# Designing a Minibinder Against an Imm30 Family Immunity Protein

The target is an Imm30 family immunity protein from Pseudomonadota.

Target sequence: MSEEALQEALKELERKIDGGEVQEIDRVISKITLFGSASSIKPLLCLLRDDALYDEGMYSLIHAAESFDDRTYTCELLDALPTMCHTSPAWASIVIMRVLNSDSARGQLTLQARNANQDAKKSLAWLLEQINNESPAFLSKTVAPLIAAKG

Starting minibinder, the first working design: MSEEERGRALSEEEIEEYARAVVERARREGFRLTPQELAGLIKALRSMEKYPATPVEVVAEELFLLRRRR

Predicted complex (target, then binder):
């Protein structure tokens, strides 16, 4: 798949993501993930919307982004967080909770948060604080990333 | 991270077991899942192979967070 074909697939996905046709959404996503470019991760995450009618489609986006290795995924996730906090704060919290539940991904997030730009750090810290307020069971998993984000 | 760590899927039996546990937890907390929420729950469980903490607890926290913010 060429870069032009990738951009066309992303446009098709954007047109379909709000609908209930999950099989079609997953078919378009399969084309994107088979291409395997890390440049897909941020556009996929930025399609998340808290007002989406179909949770299945939102999880399809998340699964596609998560299909990359943890180092690549967490790097692109940090870059996407400022946008996600505006358009999809609830889904952004879920994405972060999923990362926190993997020792490897949590470690990568912590490492990369130290070197992230200030907008990414602020977004991550805000999400981690929201998770602490709503899901105290995550407290042991939010500490290191939160320190890294505030450093 | 290897592709093997990301490629594992839950069996249909595991998905059903975990979905029932989440539905039962929701019932104990006084609410029923809508059909759209149930479909989302099942989809979430199919993705747990990459981030497999205690699956019922993880998926339940995601569902309840969405519910609280709606």
């Amino acid at each position: 798949m060429s870069e032009e074909a990738l951009q066309e697939a992303l446009k098709e996905l954007e047109r379909k993501i709000d609908g209930g046709e999950v099989q079609e959404i997953d078919r378009v996503i399969s084309k994107i993930t088979l291409f395997g470019s890390a440049s897909s991760i941020k556009p996929l995450l930025c399609l998340l919307r808290d007002d989406a009618l179909y949770d299945e489609g939102m999880y399809s986006l998340i699964h596609a982004a998560e299909s990359f290795d943890d180092r690549t995924y967490t790097c692109e996730l940090l870059d996407a967080l400022p946008t996600m906090c505006h358009t999809s704060p609830a889904w952004a919290s879920i994405v972060i909770m999923r990362v926190l539940n993997s020792d490897s991904a949590r470690g990568q997030l912590t490492l990369q948060a130290r070197n992230a730009n200030q907008d990414a750090k602020k977004s991550l810290a805000w999400l981690l604080e929201q998770i602490n307020n709503e899901s105290p069971a995550f407290l042991s998993k939010t500490v290191a990333p939160l320190i890294a984000a505030k450093g | 991270m290897s592709e093997e760590e990301r490629g594992r899927a839950l069996s249909e039996e595991e998905i059903e077991e975990y979905a029932r546990a989440v539905v039962e937890r929701a019932r104990r907390e006084g609410f029923r899942l809508t059909p759209q929420e149930l479909a989302g729950l099942i989809k979430a469980l199919r993705s747990m192979e990459k981030y497999p903490a205690t699956p019922v607890e993880v998926v339940a926290e995601e569902l309840f967070l969405l519910r609280r913010r709606r």

Every structure and every outcome below is computed, not measured, so treat each statement about binding as a prediction.

## Helix 3 beside Ser135 and Phe138

The first variant carries the mutation Glu61Gln, and it scores below the working design, which stays unchanged. Glu61 sits on the binder's helix 3, where it hydrogen-bonds to the target's Ser135 and rests against Phe138. Gln61 keeps only slight contact with the target's Met97 and Phe138, and the binder's Arg69 loses hydrogen bonds to Ser93 and to the backbone of Pro89. The lost polar contacts probably account for the lower rank.

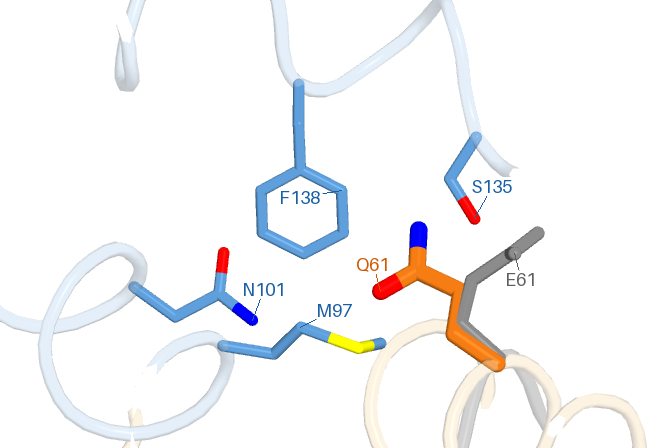
Close-up of Glu61Gln near the target's Met97, Asn101, Ser135 and Phe138, with the old side chain gray, the new one orange and the target's residues blue. Here and below, any dashes link polar atoms that lie close in one sampled model; some don't hold up in repeat predictions, and the text doesn't count them.

## Helix 2 and the loop that follows it

The next variant, Ser47Tyr, is predicted to bind far worse, so Ser47 stays. This residue lies in the loop after helix 2, where it touches the target's His63 and hydrogen-bonds to it. With tyrosine there, the model no longer settles on a reliable placement. Tyrosine is much bulkier than serine, and it may not fit this loop as it stands.

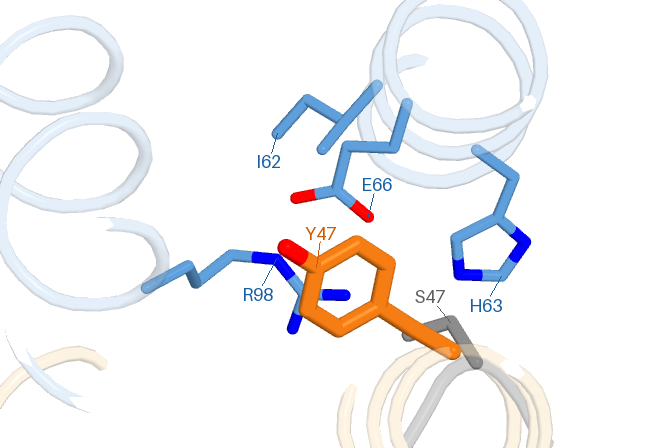
Close-up of Ser47Tyr near the target's Ile62, His63, Glu66 and Arg98.

Ala44Asp also ranks far worse and is not carried forward. Ala44, on helix 2, is a small nonpolar residue lying against the target's Tyr59. The variant has no dependable pose, so there are no new contacts to read, and the old ones do not explain so large a loss.

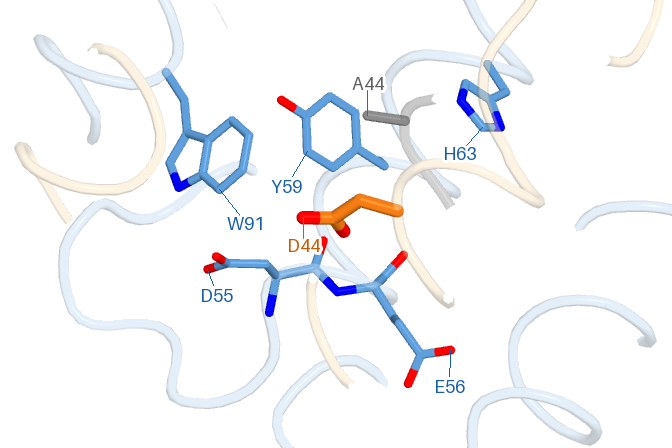
Close-up of Ala44Asp near the target's Asp55, Glu56, Tyr59, His63 and Trp91.

## Helix 2 together with the end of helix 3

A variant combining Ala44Asp, Ala53Gly and Arg69Lys is far inferior by the score, and the working design stands. Ala53, in the loop before helix 3, makes only light contact with the target's Asn101. Arg69, near the end of helix 3, is much busier: it pairs with Glu134, hydrogen-bonds to Ser93 and the backbone of Pro89, and lies against Ala90. The predicted placement is again unreliable. Ala44Asp alone gives a similar result, so the other two mutations cannot be judged here.

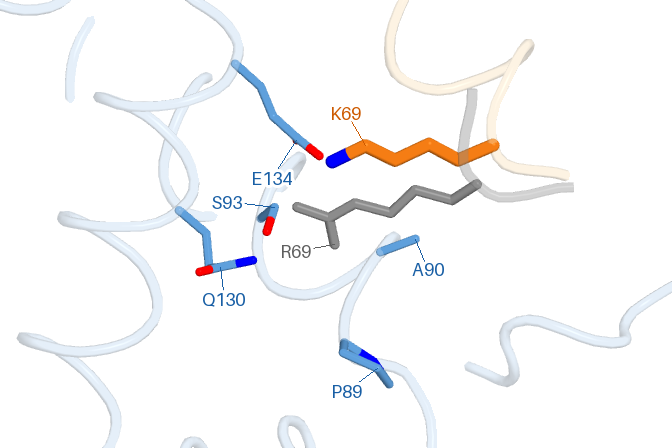
Close-up of Arg69Lys near the target's Pro89, Ala90, Ser93, Gln130 and Glu134.

Ala39Glu, Ala44Asp and Arg69Ile come together next, and this variant too is computed to be strongly unfavorable, leaving the working design as it was. Ala39, on helix 2, rests against the target's Glu56, so a glutamate there would place like charges close together. Arg69Ile removes the positive charge facing Glu134. Either could hurt, but Ala44Asp is present as well and no trustworthy pose remains to separate them.

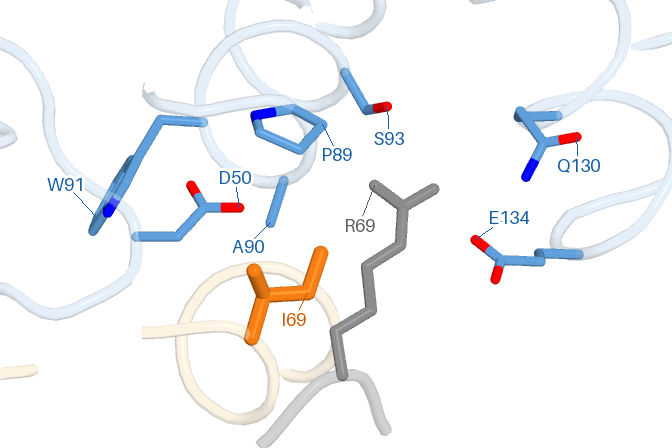
Close-up of Arg69Ile near the target's Asp50, Pro89, Ala90, Trp91, Ser93, Gln130 and Glu134.

Gly40Ala scores level with the working design and is not adopted. Gly40, on helix 2, has only light contact with the target's Asp55, Glu56 and Tyr59. Alanine's extra methyl settles against Asp55 and Tyr59, and the backbone of the binder's Ser47 gains a hydrogen bond to Arg98. Meanwhile Leu65 loses its contact with Ser93, so small gains and losses may cancel.

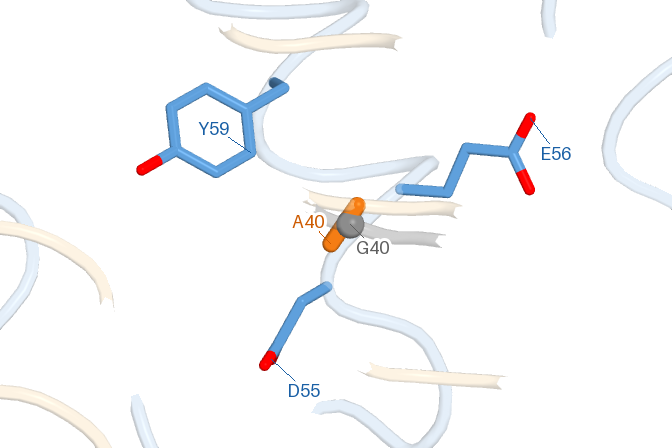
Close-up of Gly40Ala near the target's Asp55, Glu56 and Tyr59.

## Edges of the interface and the face of helix 3

The variant with Arg6Asn, Glu37Ala and Glu61Asp ranks far worse, and none of its mutations is kept. Arg6, in the binder's N-terminal loop, lightly touches the target's Glu66 and Phe68, while Glu37 on helix 2 grazes Asp55. Glu61 is the most engaged of the three, through Ser135 and Phe138. Aspartate keeps its charge but is shorter, which may weaken that reach. The interface is not confidently modeled, and the three effects cannot be separated.

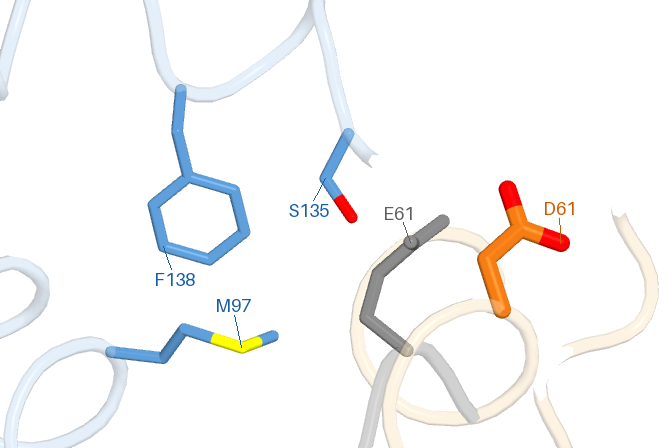
Close-up of Glu61Asp near the target's Met97, Ser135 and Phe138.

Arg6Trp, Ser47Glu and Arg68Asp together are likewise predicted to bind far worse, and the working design is retained. Arg68, on helix 3, sits at the margin of the target's Glu134 and Ser135. Swapping its positive charge for a negative one beside Glu134 invites repulsion, a plausible contributor to the loss. Again no firm pose emerges, and nothing isolates the three mutations.

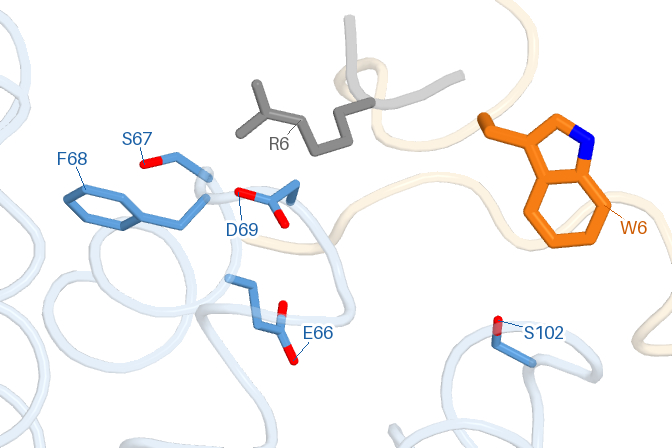
Close-up of Arg6Trp near the target's Glu66, Ser67, Phe68, Asp69 and Ser102.

Arg69Val, tested alone, ranks about equal to the working design, which therefore stays. Valine gives up the salt bridge with the target's Glu134 and the hydrogen bonds to Ser93 and Pro89, keeping only a slight touch on Ala90. Since so little changes in the score, those polar contacts appear to contribute little in this context.

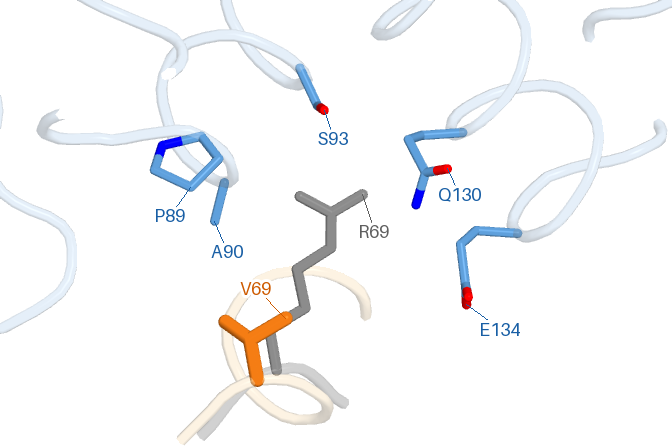
Close-up of Arg69Val near the target's Pro89, Ala90, Ser93, Gln130 and Glu134.

## The His63 and Arg98 patch

Ala44Asp, Ser47Tyr and Glu61Gln now appear in one variant, and it is superior by the score, becoming the new working design. Asp44 still lies against the target's Tyr59, and it adds a hydrogen bond to His63 and a salt bridge with Arg98. Tyr47 covers His63 and Glu66, and Gln61 keeps the hydrogen bond to Ser135 but not the contact with Phe138. Elsewhere, the binder's Tyr51 gains a hydrogen bond to Asp70 and Arg69 a salt bridge with Asp50, while Lys50, Val58 and Glu62 each lose a packing contact. Each of the three mutations scores below the starting design when made alone, so the benefit seems to depend on the combination, and no single one can claim it.

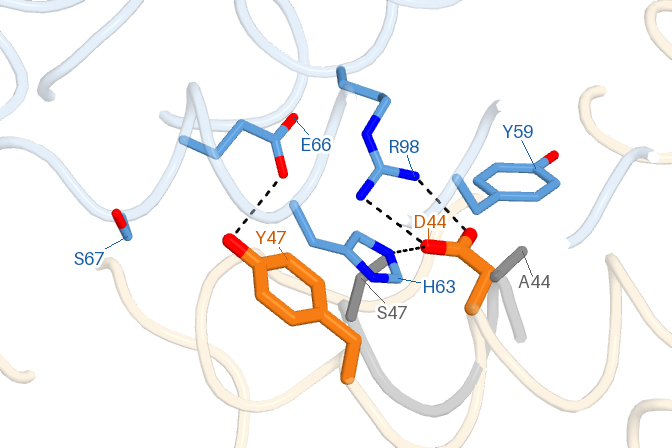
Close-up of Ser47Tyr and Ala44Asp near the target's Tyr59, His63, Glu66, Ser67 and Arg98.

## The far end of helix 3 and the N-terminal loop

Leu63Pro, Arg68Asp and Arg70Gln, made together, are computed to be highly unfavorable, so the working design holds. Leu63 sits within helix 3 and only brushes the target's Asp55, but proline tends to disrupt a helix. Arg68 now pairs with Glu134, a partner that aspartate would repel. Arg70, just past the helix, pairs with Asp55 and hydrogen-bonds to the backbone of Ala52. All three changes look risky, though the uncertain pose gives no way to rank them.

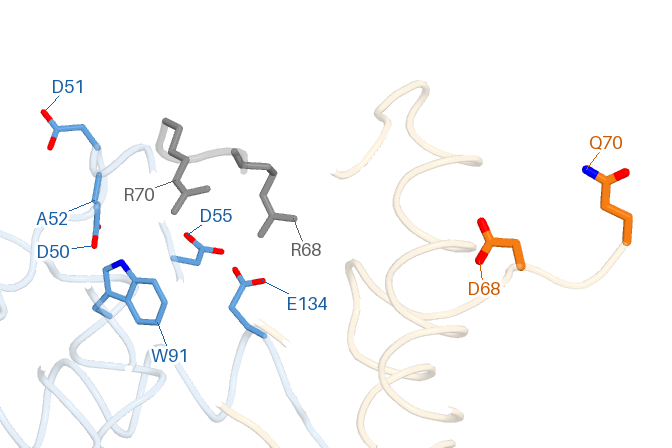
Close-up of Arg70Gln and Arg68Asp near the target's Asp50, Asp51, Ala52, Asp55, Trp91 and Glu134.

Glu5Ala leaves the score essentially unchanged and is not carried forward. Glu5, in the N-terminal loop, touches the target's Ser104 but sits close to Asp103, which has the same charge. Alanine makes no steady contact there, so it sheds a repulsion and a packing contact at once, which may balance out. Tyr47 also loses its contact with Glu66.

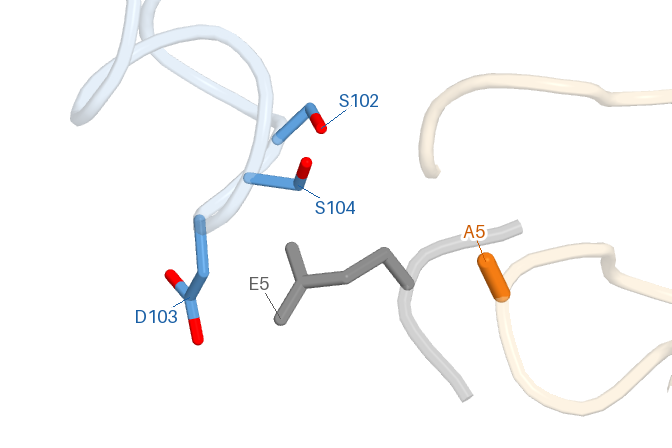
Close-up of Glu5Ala near the target's Ser102, Asp103 and Ser104.

## The center of helix 3

Glu62Gln scores above the working design and replaces it. In the current model, Glu62 on helix 3 lies against the target's Ile94 and Met97, and Gln62 makes the same contacts. The contacts alone therefore do not explain the gain. One inference is that a neutral side chain sits more comfortably than a charged one beside these two nonpolar residues.

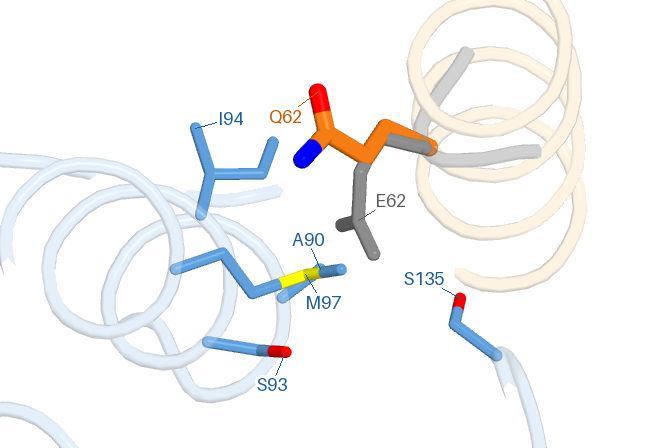
Close-up of Glu62Gln near the target's Ala90, Ser93, Ile94, Met97 and Ser135.

## From a distant loop back to the Asp55 and Tyr73 contacts

Phe31Ile ranks neither clearly better nor clearly worse, and Phe31 stays. This loop residue has no steady contact with the target before or after the mutation, which fits the flat result. The small changes elsewhere, a backbone hydrogen bond from Tyr47 to His63 and a lost contact between Leu66 and Ala90, make no visible difference.

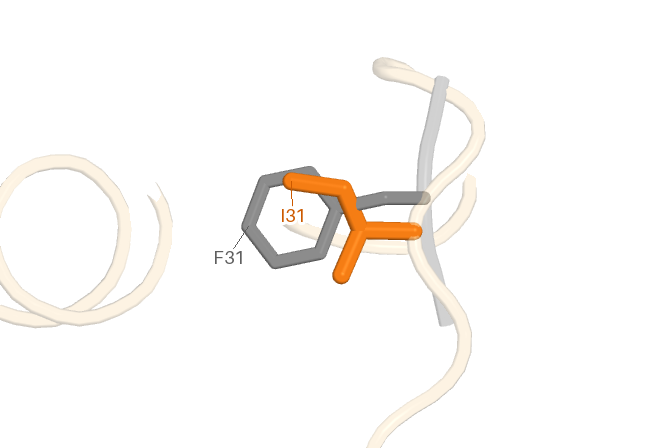
Close-up of Phe31Ile, with no target residue close enough to be drawn.

Arg70Gln, this time alone, is inferior by the score, and the arginine is kept. Arg70 pairs with the target's Asp55 and hydrogen-bonds to the backbone of Ala52. Gln70 only skims Asp50, Asp51 and Ala52. Glutamine is polar but uncharged, so losing the salt bridge in this acidic corner is a likely cause. New contacts by Tyr47 and Arg69 do not make up for it.

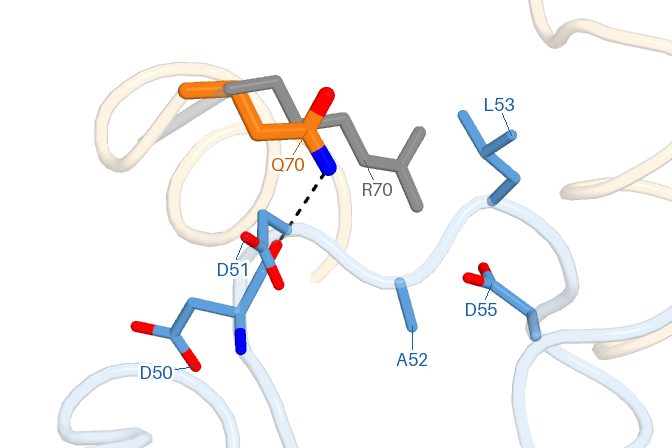
Close-up of Arg70Gln near the target's Asp50, Asp51, Ala52, Leu53 and Asp55.

Tyr51His is predicted to bind far worse and is set aside. Tyr51, in the loop after helix 2, is surrounded by the target's Glu66, Tyr73, Arg98, Ser102 and Ala105, and hydrogen-bonds to Asp70. With histidine the placement becomes unreliable. The smaller ring probably cannot fill the same space.

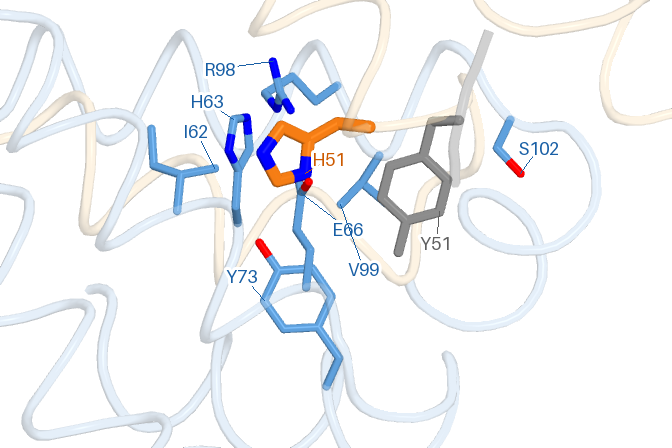
Close-up of Tyr51His near the target's Ile62, His63, Glu66, Tyr73, Arg98, Val99 and Ser102.

## Mixed changes across helix 2, the second loop and helix 3

Lys43Leu, Thr54Leu and Leu65His, made together, score on a par with the working design, which remains in place. Leu43 keeps contact with the target's Glu56 but loses Lys43's salt bridge with Asp26 and its hydrogen bond to Ser60. Leu54 gains contact with Met97, Arg98, Asn101 and Phe138, and His65 now lies against Glu134. The new packing may offset the lost charge pairing, but the mutations are not tested separately.

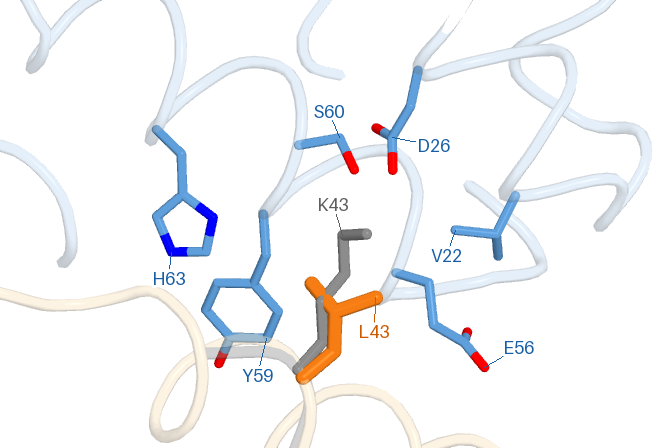
Close-up of Lys43Leu near the target's Val22, Asp26, Glu56, Tyr59, Ser60 and His63.

Ala53Gly, Gln61Met and Arg70His together rank far worse, so none is adopted. Ala53 and Gln61 make only light contacts here, with Asn101 and with Glu134 and Ser135. Arg70 holds the salt bridge with Asp55. Since Arg70Gln alone also lowers the score, weakening this charge may be part of the problem, but the lack of a secure pose leaves the rest open.

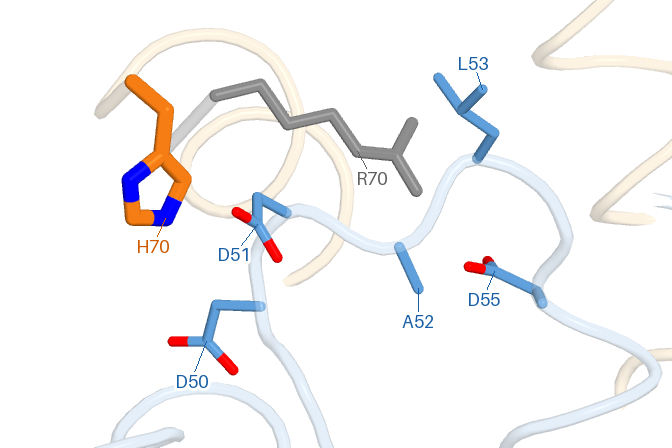
Close-up of Arg70His near the target's Asp50, Asp51, Ala52, Leu53 and Asp55.

## The start of helix 3

Val56Glu is computed to be favorable and becomes the working design. Residue 56, early in helix 3, has no steady contact with the target as either valine or glutamate, so any effect is indirect. The pose shifts: the neighboring Glu57 gains a salt bridge with the target's Lys141 and contact with Asn101, while Pro52 and Val58 give up some packing. The new charge pair may help, though the contacts do not show why this mutation would cause the shift.

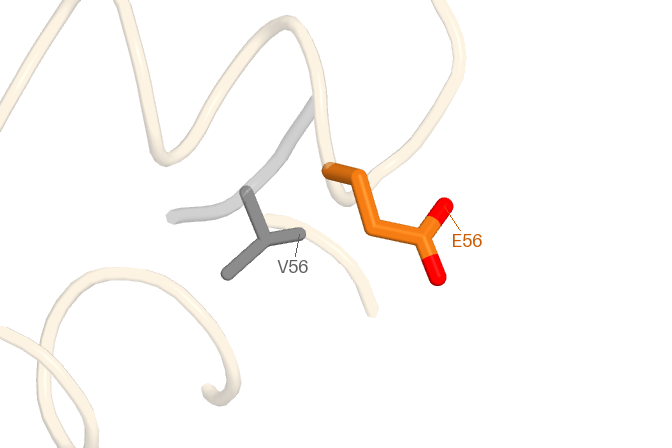
Close-up of Val56Glu, with no target residue close enough to be drawn.

## The resulting design

The last working design is the overall best and is predicted to bind far better than the start. It carries Ala44Asp, Ser47Tyr, Val56Glu, Glu61Gln and Glu62Gln.

Final design: MSEEERGRALSEEEIEEYARAVVERARREGFRLTPQELAGLIKDLRYMEKYPATPEEVVAQQLFLLRRRR

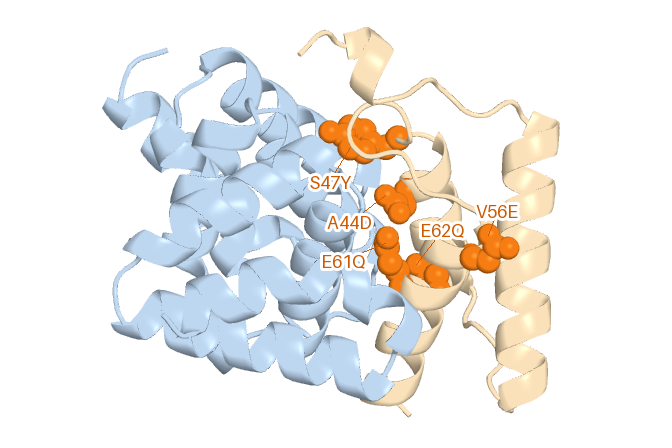
The whole final complex, with the target pale blue, the binder pale orange and the side chains that differ from the start as orange spheres.

## What this target wants from a binder

The predictions favor a binder that matches a mixed surface, with nonpolar contacts at its center and charged partners around them. On helix 3, positions 64 and 65 carry nonpolar side chains: Phe64 lies against the target's Ile94, Met97 and Ile131, and Leu65 against Trp91 and Ile94. Position 62 favors neutral glutamine over glutamate.

In the loop after helix 2, position 51 needs a large aromatic residue that can also hydrogen-bond, and tyrosine is clearly preferred to histidine. Positions 44 and 47 can carry aspartate and tyrosine facing His63 and Arg98, but the support is for the set that includes Gln61. Tested singly in the starting design, all three score worse.

The target's acidic residues call for basic partners. Arg70 is worth keeping near Asp55, although in the final model it is Arg69 that forms that salt bridge. Position 69 itself tolerates valine in the starting design. Lys43 pairs with Asp26, yet leucine is tolerated there alongside two other changes.

The predictions advise against giving up the positive charge at position 70. Placing an acid at position 68, beside Glu134, or a proline inside helix 3 also looks unwise, though these appear only in combinations that fail. Finally, a mutation's value can depend on its neighbors, so one that fails alone may deserve another trial in a new context.